Designing a minibinder against a bacterial type-4 uracil-DNA glycosylase

The surface covered by this 66-residue minibinder is a patchwork of loops and helices on a bacterial type-4 uracil-DNA glycosylase, a DNA repair enzyme. It offers basic side chains, exposed backbone and some hydrophobic residues, which the binder meets with its three helices and the loop joining the first two.

Target sequence: MDSKTVKLNEIAKEIERCDVCKKDKSGKAVPGEGNPDAEIVFVGEAPGRQEAKIGRPFVGRSGKFLRSLIREIGLVEEEVFITSPVKYLPDRGTPTSKDIAHGKIHLEKQLEIIDPKIIVLLGSVAAQGVLEEKIPIKKNHGNNIKKDRKLYFITFHPSAAIRFPPLKKLIMEDFEKLKSIL

Starting binder: DDADEAYQAALEFLLDSGSFSDDTLDRMDRIMRRGGNGAETRREFRRFLREQQDADDDDRFWRAFR

Here is the predicted structure of the unmutated complex.
């Protein structure tokens, strides 16, 4: 195993032992998965029921849609990394600001190890977890922020597209825009 | 119809500061399935969205959602 894989595995073990992460949450830890050397990381929100059952990110209906979008723009799923600031399924369904702030501690370590050039923020929880900013997604989707030699690309969470079909077209257009900057 | 408009409005407000977990969206779908009229559905979504937000964001939300 290479050095980045060992370091990411140690962070996953920290998440699995973290009582603060587990508070008011259920299911298996979902630390994230993918290529430790990924140039692009996709950041979501929190595990859903299927994710918490299996321990893998984005395996439910919205996750399959995200993975199809990744393939449609020419990326190989096995060469990206997918994660979230919140690592366990919140019992109330919605992560709190405290959950996001704590999850950022582990997320920052992961991003530092992977050291991607592009970080895709899938919705407002991702933006808060990565940038500590409340970014209006409706206004800013398809835009990017350049910070610390990295590009942060803003778009909708894929769950929104599944439940609100007009957003499906917009997220697909955003991914075409993402393709143009790869 | 008015119920569909309330659903769409709730989704739009969640885009900027809300959760898009499957559980959150499933709860919205359950509000729709209760079969209330548009006014009842809008009241249910107001209550649901209030539960999702910090108190400080409440004034901004209600001005836009009215």
């Amino acid at each position: 195993m290479d050095s980045k894989t060992v370091k990411l595995n140690e962070i996953a073990k920290e998440i699995e032992r973290c009582d603060v992460c587990k508070k008011d949450k259920s299911g298996k830890a979902v630390p994230g998965e993918g290529n430790p050397d990924a140039e692009i990381v996709f950041v979501g929100e929190a595990p859903g029921r299927q994710e918490a059952k299996i321990g893998r990110p984005f395996v439910g209906r919205s996750g399959k849609f995200l993975r199809s979008l990744i393939r449609e723009i020419g990326l190989v799923e096995e060469e990206v990394f997918i994660t979230s600031p919140v690592k366990y399924l919140p019992d109330r369904g919605t992560p709190t600001s405290k959950d996001i702030a704590h999850g950022k501690i582990h997320l920052e370590k992961q991003l530092e190890i992977i050291d991607p050039k592009i970080i895709v923020l899938l919705g407002s929880v991702a933006a808060q977890g990565v940038l500590e900013e409340k970014i209006p997604i409706k206004k800013n989707h398809g835009n990017n922020i350049k910070k610390d030699r990295k590009l942060y690309f803003i778009t909708f969470h894929p769950s929104a597209a599944i439940r609100f079909p007009p957003l499906k077209k917009l997220i697909m257009e955003d991914f075409e825009k993402l393709k143009s900057i790869l | 119809d008015d119920a569909d408009e309330a659903y769409q409005a709730a989704l739009e407000f969640l885009l900027d500061s809300g959760s898009f977990s499957d559980d959150t969206l499933d709860r919205m779908d359950r509000i729709m399935r209760r079969g209330g009229n548009g006014a009842e559905t809008r009241r249910e979504f107001r209550r649901f969205l209030r539960e999702q937000q910090d108190a400080d964001d409440d004034d901004r939300f209600w001005r836009a959602f009215r």

All structures and outcomes here are computed predictions, unverified by experiment. Each variant is built on the incumbent, the best design so far, and compared with it.

We begin with binder glutamine 8 to tyrosine, phenylalanine 20 to threonine and aspartate 23 to serine. Gln8, in helix 1, rests against target Phe164. Phe20, in the loop, lies against target His157, Ser159 and Ala160, while Asp23, in helix 2, forms a salt bridge with target Arg49. Assessed together, these give a binder predicted to far outperform the starting design, and it becomes the incumbent. Tyr8 stays against Phe164, Thr20 keeps its predecessor's backbone hydrogen bonds to target Glu45 and Ser159, and Ser23 bonds to the backbone of target Gly93. Binder Ser21 also gains a backbone bond to Glu45. Smaller side chains may let the loop settle closer, though no single substitution can take the credit.

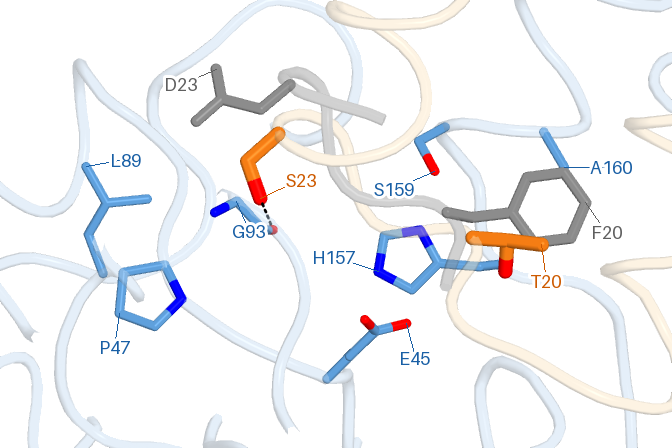
Phenylalanine 20 to threonine and aspartate 23 to serine near target Glu45, Gly93 and His157, with old side chains gray, new ones orange and target residues blue. The close-ups each come from a single predicted structure, whose polar contacts are dashed; only those that persist from model to model count as bonds in the text.

Next come binder serine 17 to arginine, aspartate 22 to valine and glutamate 51 to arginine. Ser17 grazes target Ser124, Asp22 engages target Ser62 and Arg163, and Glu51, in helix 3, bonds through its backbone to target Arg92. If we introduce all three, we see much looser predicted binding. The model cannot place the binder reliably. Valine cannot make aspartate's polar contacts, and extra arginines may suit this basic surface poorly.

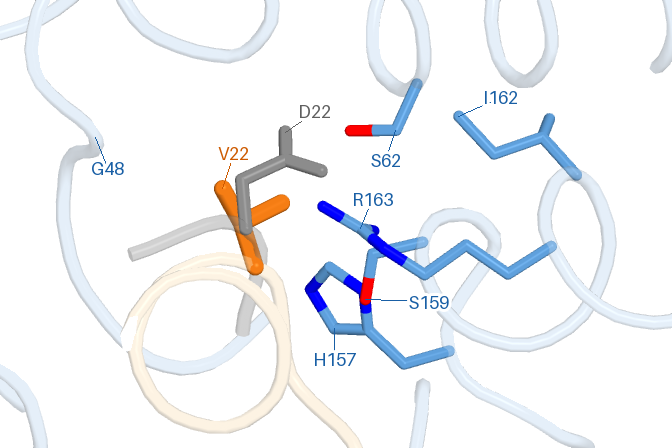
Aspartate 22 to valine, with target Ser62, Ser159 and Arg163.

Binder aspartate 16 to glutamate lengthens a helix 1 residue that touches target Pro136 and Lys138 and hydrogen bonds to the backbone of Ile137 and Lys138. Predicted binding by this variant trails that of the incumbent. Glu16 only brushes Pro136 and Lys138, and the backbone bonds disappear. The extra methylene probably carries the carboxylate out of position.

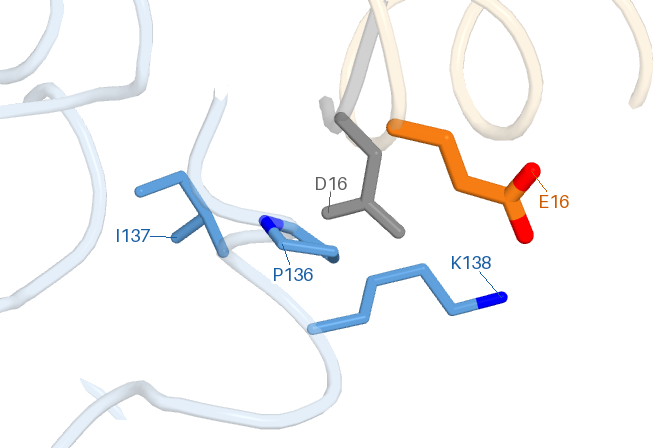
Aspartate 16 to glutamate, with target Pro136, Ile137 and Lys138.

Binder arginine 30 to aspartate reverses a charge in helix 2, at a position with no lasting target contact. According to the model, it increases binding, and this variant becomes the incumbent. Asp30 forms a salt bridge with target Arg49, and binder Asp22 gains hydrogen bonds to target Ser159. Placing an acid within reach of Arg49 is the likely benefit.

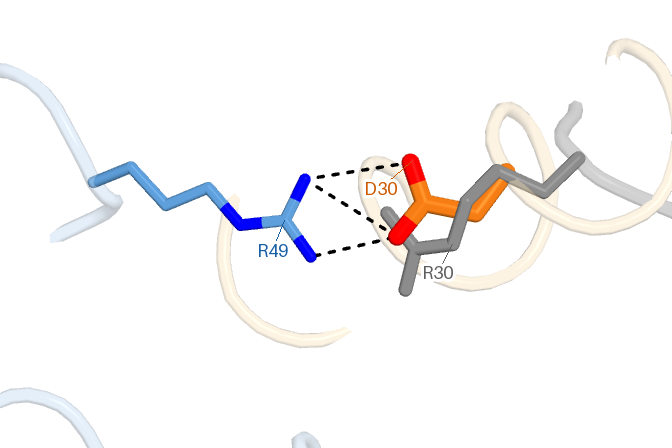
Arginine 30 to aspartate, with target Arg49.

Binder threonine 41 to isoleucine alters a helix 3 residue that makes no regular contact with the target. On assessment, the binder is predicted to fall far short of the incumbent. It has no dependable placement. The contacts do not explain this, though an effect on the binder's own fold is possible.

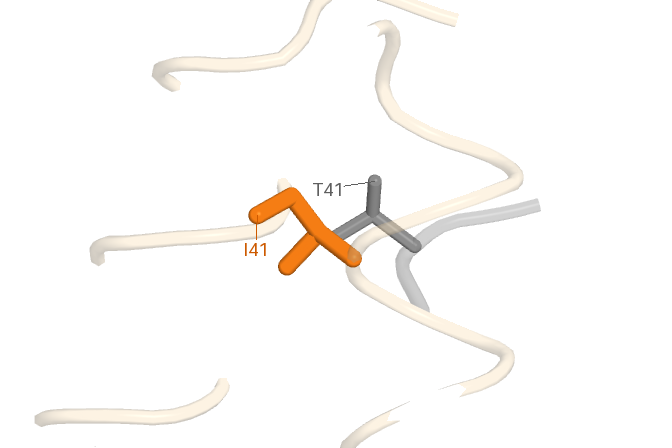
Threonine 41 to isoleucine, with no target residue close enough to draw.

Another variant combines binder leucine 15 to phenylalanine, aspartate 16 to methionine, serine 21 to tyrosine and arginine 27 to asparagine. Leu15 nestles against target Lys138, Phe156 and Leu167, Asp16 holds the neighboring backbone, Ser21 meets target Glu45 and His157, and Arg27 bonds to the backbone of target Pro90 and Asp91. If we make these substitutions, we expect much looser binding. No reliable complex emerges. The new rings may crowd the interface, and methionine lacks aspartate's carboxylate, but the causes cannot be separated.

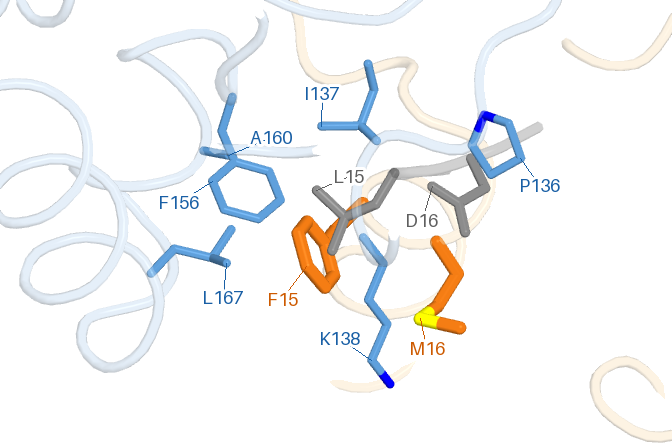
Leucine 15 to phenylalanine and aspartate 16 to methionine, with target Ile137, Lys138, Phe156 and Leu167.

Now take binder aspartate 16 to alanine, aspartate 29 to glutamate, aspartate 30 to glutamate and glutamate 51 to arginine. The old residues engage, respectively, the target's Ile137 and Lys138 backbone, Arg163, Arg49 and the Arg92 backbone. Modelled binding by this variant lags far behind that of the incumbent. Its position on the target is uncertain. Alanine removes side-chain hydrogen bonds, and the longer acids might disturb the salt bridges despite keeping their charge.

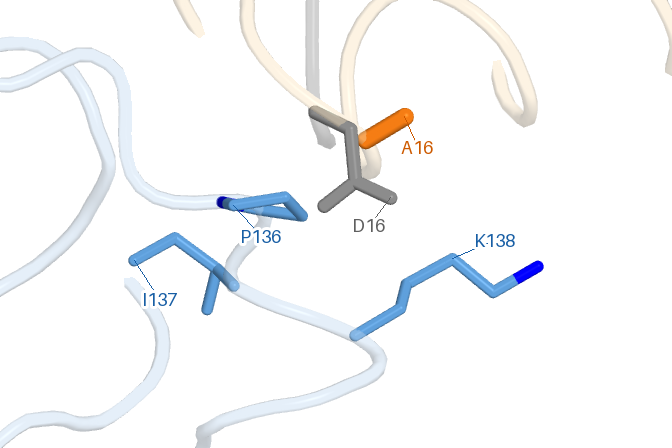
Aspartate 16 to alanine, with target Pro136, Ile137 and Lys138.

The next variant carries binder serine 23 to glutamate, leucine 25 to tyrosine, aspartate 29 to leucine and phenylalanine 48 to methionine. Ser23 bonds to target Gly93, Leu25 lies against target Ser159, Ala160 and Arg163, Asp29 pairs with that arginine, and Phe48 skims target Arg92. According to the model, the set sharply decreases binding. The binder finds no trustworthy orientation. Extra bulk on helix 2 and the removal of an acid beside Arg163 are both plausible causes.

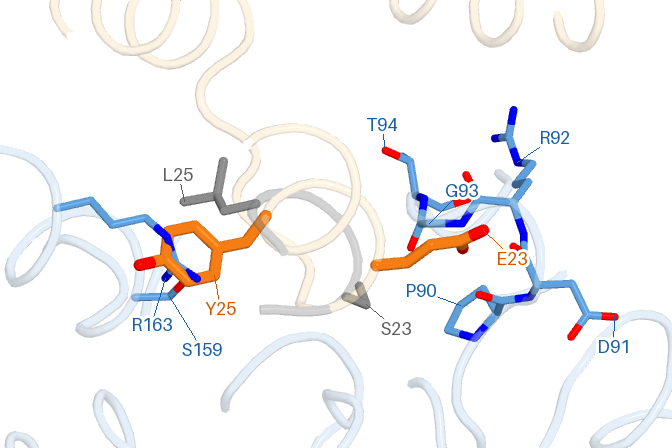
Serine 23 to glutamate and leucine 25 to tyrosine, overlaid on the earlier design's pose, with target Gly93, Ser159 and Arg163.

Binder aspartate 16 to glutamate returns, now with Asp30 present. Asp16 still bonds to the backbone of target Ile137 and Lys138. Assessed here, the binder is predicted to perform about like the incumbent, which stays. Glu16 again gives up the backbone bonds, but this time forms a salt bridge with Lys138. That may offset the loss, so the cost of the longer acid seems to depend on context.

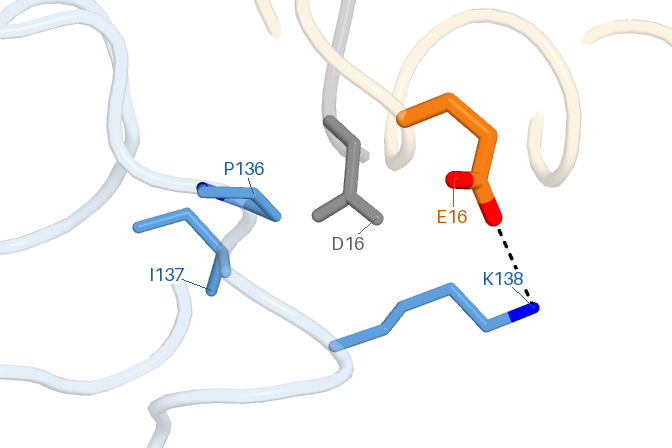
Aspartate 16 to glutamate, shown beside target Pro136, Ile137 and Lys138.

Consider binder aspartate 16 to phenylalanine, aspartate 22 to glutamine, aspartate 26 to glutamine and arginine 27 to glutamine. Asp16 holds the target backbone at Ile137 and Lys138, Asp22 and Asp26 both pair with target Arg163, and Arg27 reaches target Pro90 through Gly93. If we introduce this set, we see far weaker computed binding. The model settles on no convincing complex. Glutamine can hydrogen bond but cannot form a salt bridge, so lost charge around Arg163 may contribute.

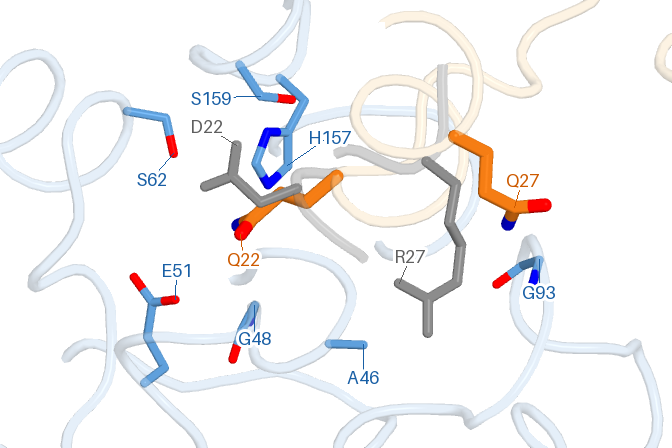
Aspartate 22 to glutamine and arginine 27 to glutamine, with target Glu51, Ser62, Gly93 and Ser159.

Binder tyrosine 7 to glutamate replaces a helix 1 ring that leans against target Arg163. Predicted binding by this variant falls well below that of the incumbent, by a large margin. Glu7 does form a salt bridge with Arg163, but binder Asp16 loses its hold on target Pro136 and the adjoining backbone. The ring may help seat helix 1, and an arginine already served by several acids probably gains little from another.

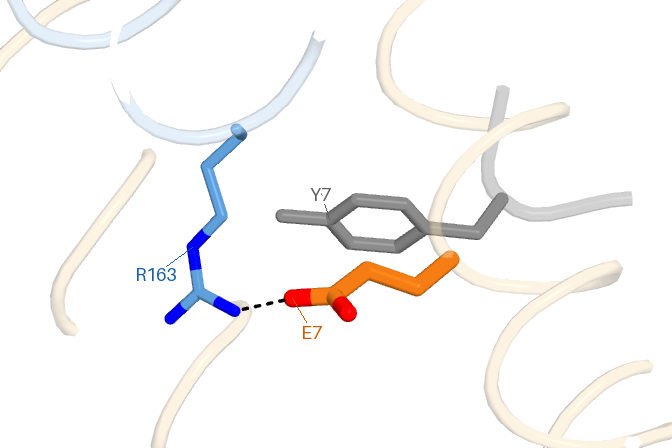
Tyrosine 7 to glutamate, with target Arg163.

Binder aspartate 22 to methionine changes a helix 2 residue that bonds to target Ser62 and Ser159 and pairs with Arg163, while lying near the like-charged target Glu51. According to the model, this greatly decreases binding. Met22 touches target Glu51, Phe58 and His157 instead, and binder Asp16 again loses its backbone partners. The polar network appears to be worth much more than new hydrophobic contact or relief from repulsion.

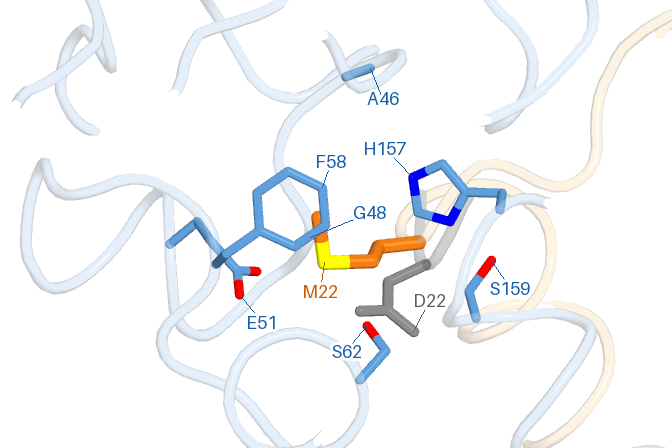
Aspartate 22 to methionine, with target Glu51, Phe58, Ser62 and His157.

Then come binder aspartate 16 to alanine, serine 23 to arginine and leucine 25 to glutamate. Asp16 and Ser23 both bond to target backbone, and Leu25 covers target Ser159, Ala160 and Arg163. Assessed as a group, they give a binder predicted to underperform the incumbent severely. Its placement is unresolved. Lost hydrogen bonds, a bulky cation beside target Gly93 and a charge in leucine's hydrophobic seat could each contribute.

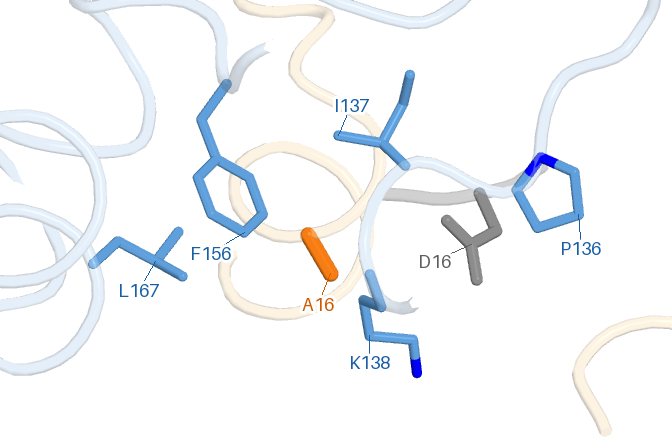
Aspartate 16 to alanine, superimposed on the earlier design's pose, with target Pro136, Ile137 and Lys138.

Binder aspartate 26 to leucine alters a helix 2 residue salt-bridged to target Arg163. If we make this substitution, we expect far looser binding. Leu26 makes only glancing contact with target Arg49 and Arg163, and binder Asp22 loses its side-chain bond to target Ser159. A position between arginines apparently calls for negative charge.

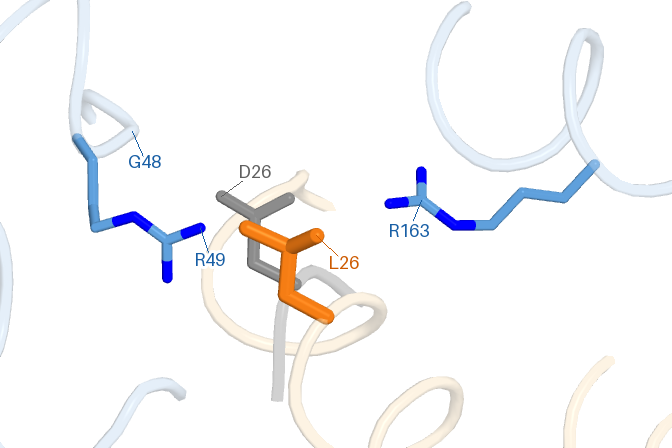
Aspartate 26 to leucine, with target Arg49 and Arg163.

A further variant has binder alanine 6 to leucine, leucine 15 to valine, threonine 24 to alanine and arginine 27 to glutamine. Ala6 has no stable target contact, Leu15 meets target Lys138, Phe156 and Leu167, and Thr24 bonds to target Thr94. Arg27 holds the target's Pro90 and Asp91 backbone but sits near the like-charged Arg49. Predicted binding by this variant surpasses that of the incumbent, which it replaces. Leu6 stays clear of the target, while Val15 touches Ile137, Lys138 and Phe156 and adds a backbone bond to Ser124. Ala24 rests on target Gly93, and Gln27 keeps the Asp91 bond. Closer seating and less repulsion may both help, although their shares are unknown.

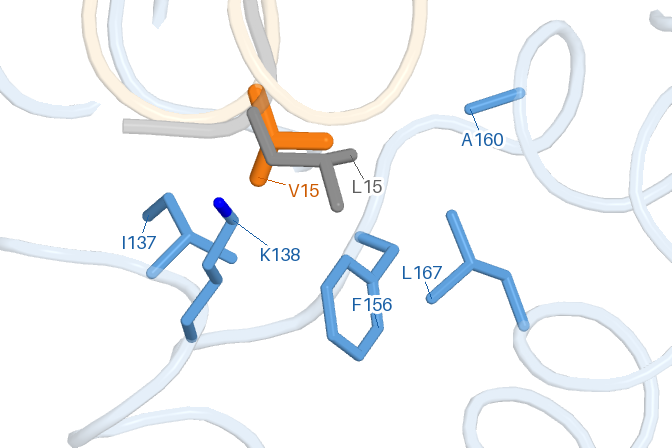
Leucine 15 to valine, with target Ile137, Lys138, Phe156 and Leu167.

Now try binder leucine 11 to isoleucine, glutamate 51 to arginine and glutamine 52 to asparagine. Leu11 contacts target Ala160, Arg163 and Phe164, Glu51 bonds through its backbone to target Arg92, and Gln52 bonds to both Arg92 and Thr94. According to the model, these substitutions decrease binding. The new residues keep the same partners, so the contacts explain little. Added positive charge near Arg92 is one possibility.

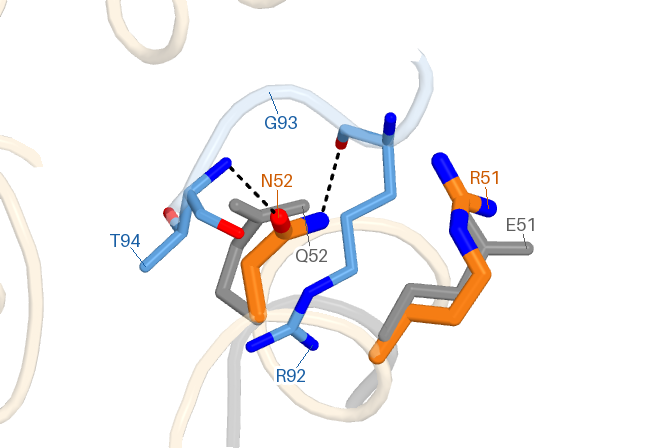
Glutamine 52 to asparagine and glutamate 51 to arginine, with target Arg92, Gly93 and Thr94.

The best design overall is therefore the one carrying Leu6, Tyr8, Val15, Thr20, Ser23, Ala24, Gln27 and Asp30. It is predicted to bind far better than the start, with a confidently modelled interface.

Final binder: DDADELYYAALEFLVDSGSTSDSALDQMDDIMRRGGNGAETRREFRRFLREQQDADDDDRFWRAFR

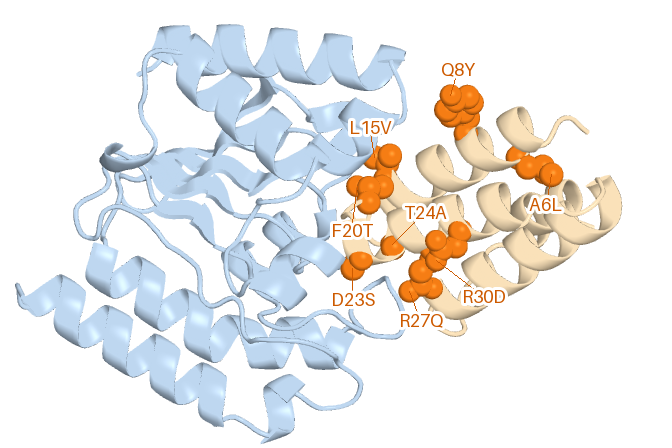
The whole final complex, with the target pale blue, the binder pale orange and side chains that differ from the start as orange spheres.

For this target, the predictions favor an acidic face on binder helix 2, with Asp22, Asp26 and Asp29 around target Arg163 and Asp30 at target Arg49. Single substitutions support positions 22, 26 and 30 most directly. On helix 1 they favor a ring at 7 against Arg163, and aspartate at 16 to reach the target backbone, with glutamate at best an equal. Binder Tyr8, Leu11, Val15 and Leu25 supply hydrophobic contact around target Phe156, Ala160 and Phe164, while binder Gln52 holds target Arg92 and Thr94. Compact residues at 20, 21, 23 and 24 and a neutral one at 27 also appear suitable, though that evidence comes from combined substitutions.

The predictions argue against hydrophobic replacements for the interface acids and against isoleucine at 41, and more tentatively against added arginines or bulk near the loop. A new salt bridge is not enough to justify a substitution if the binder loses its hold elsewhere.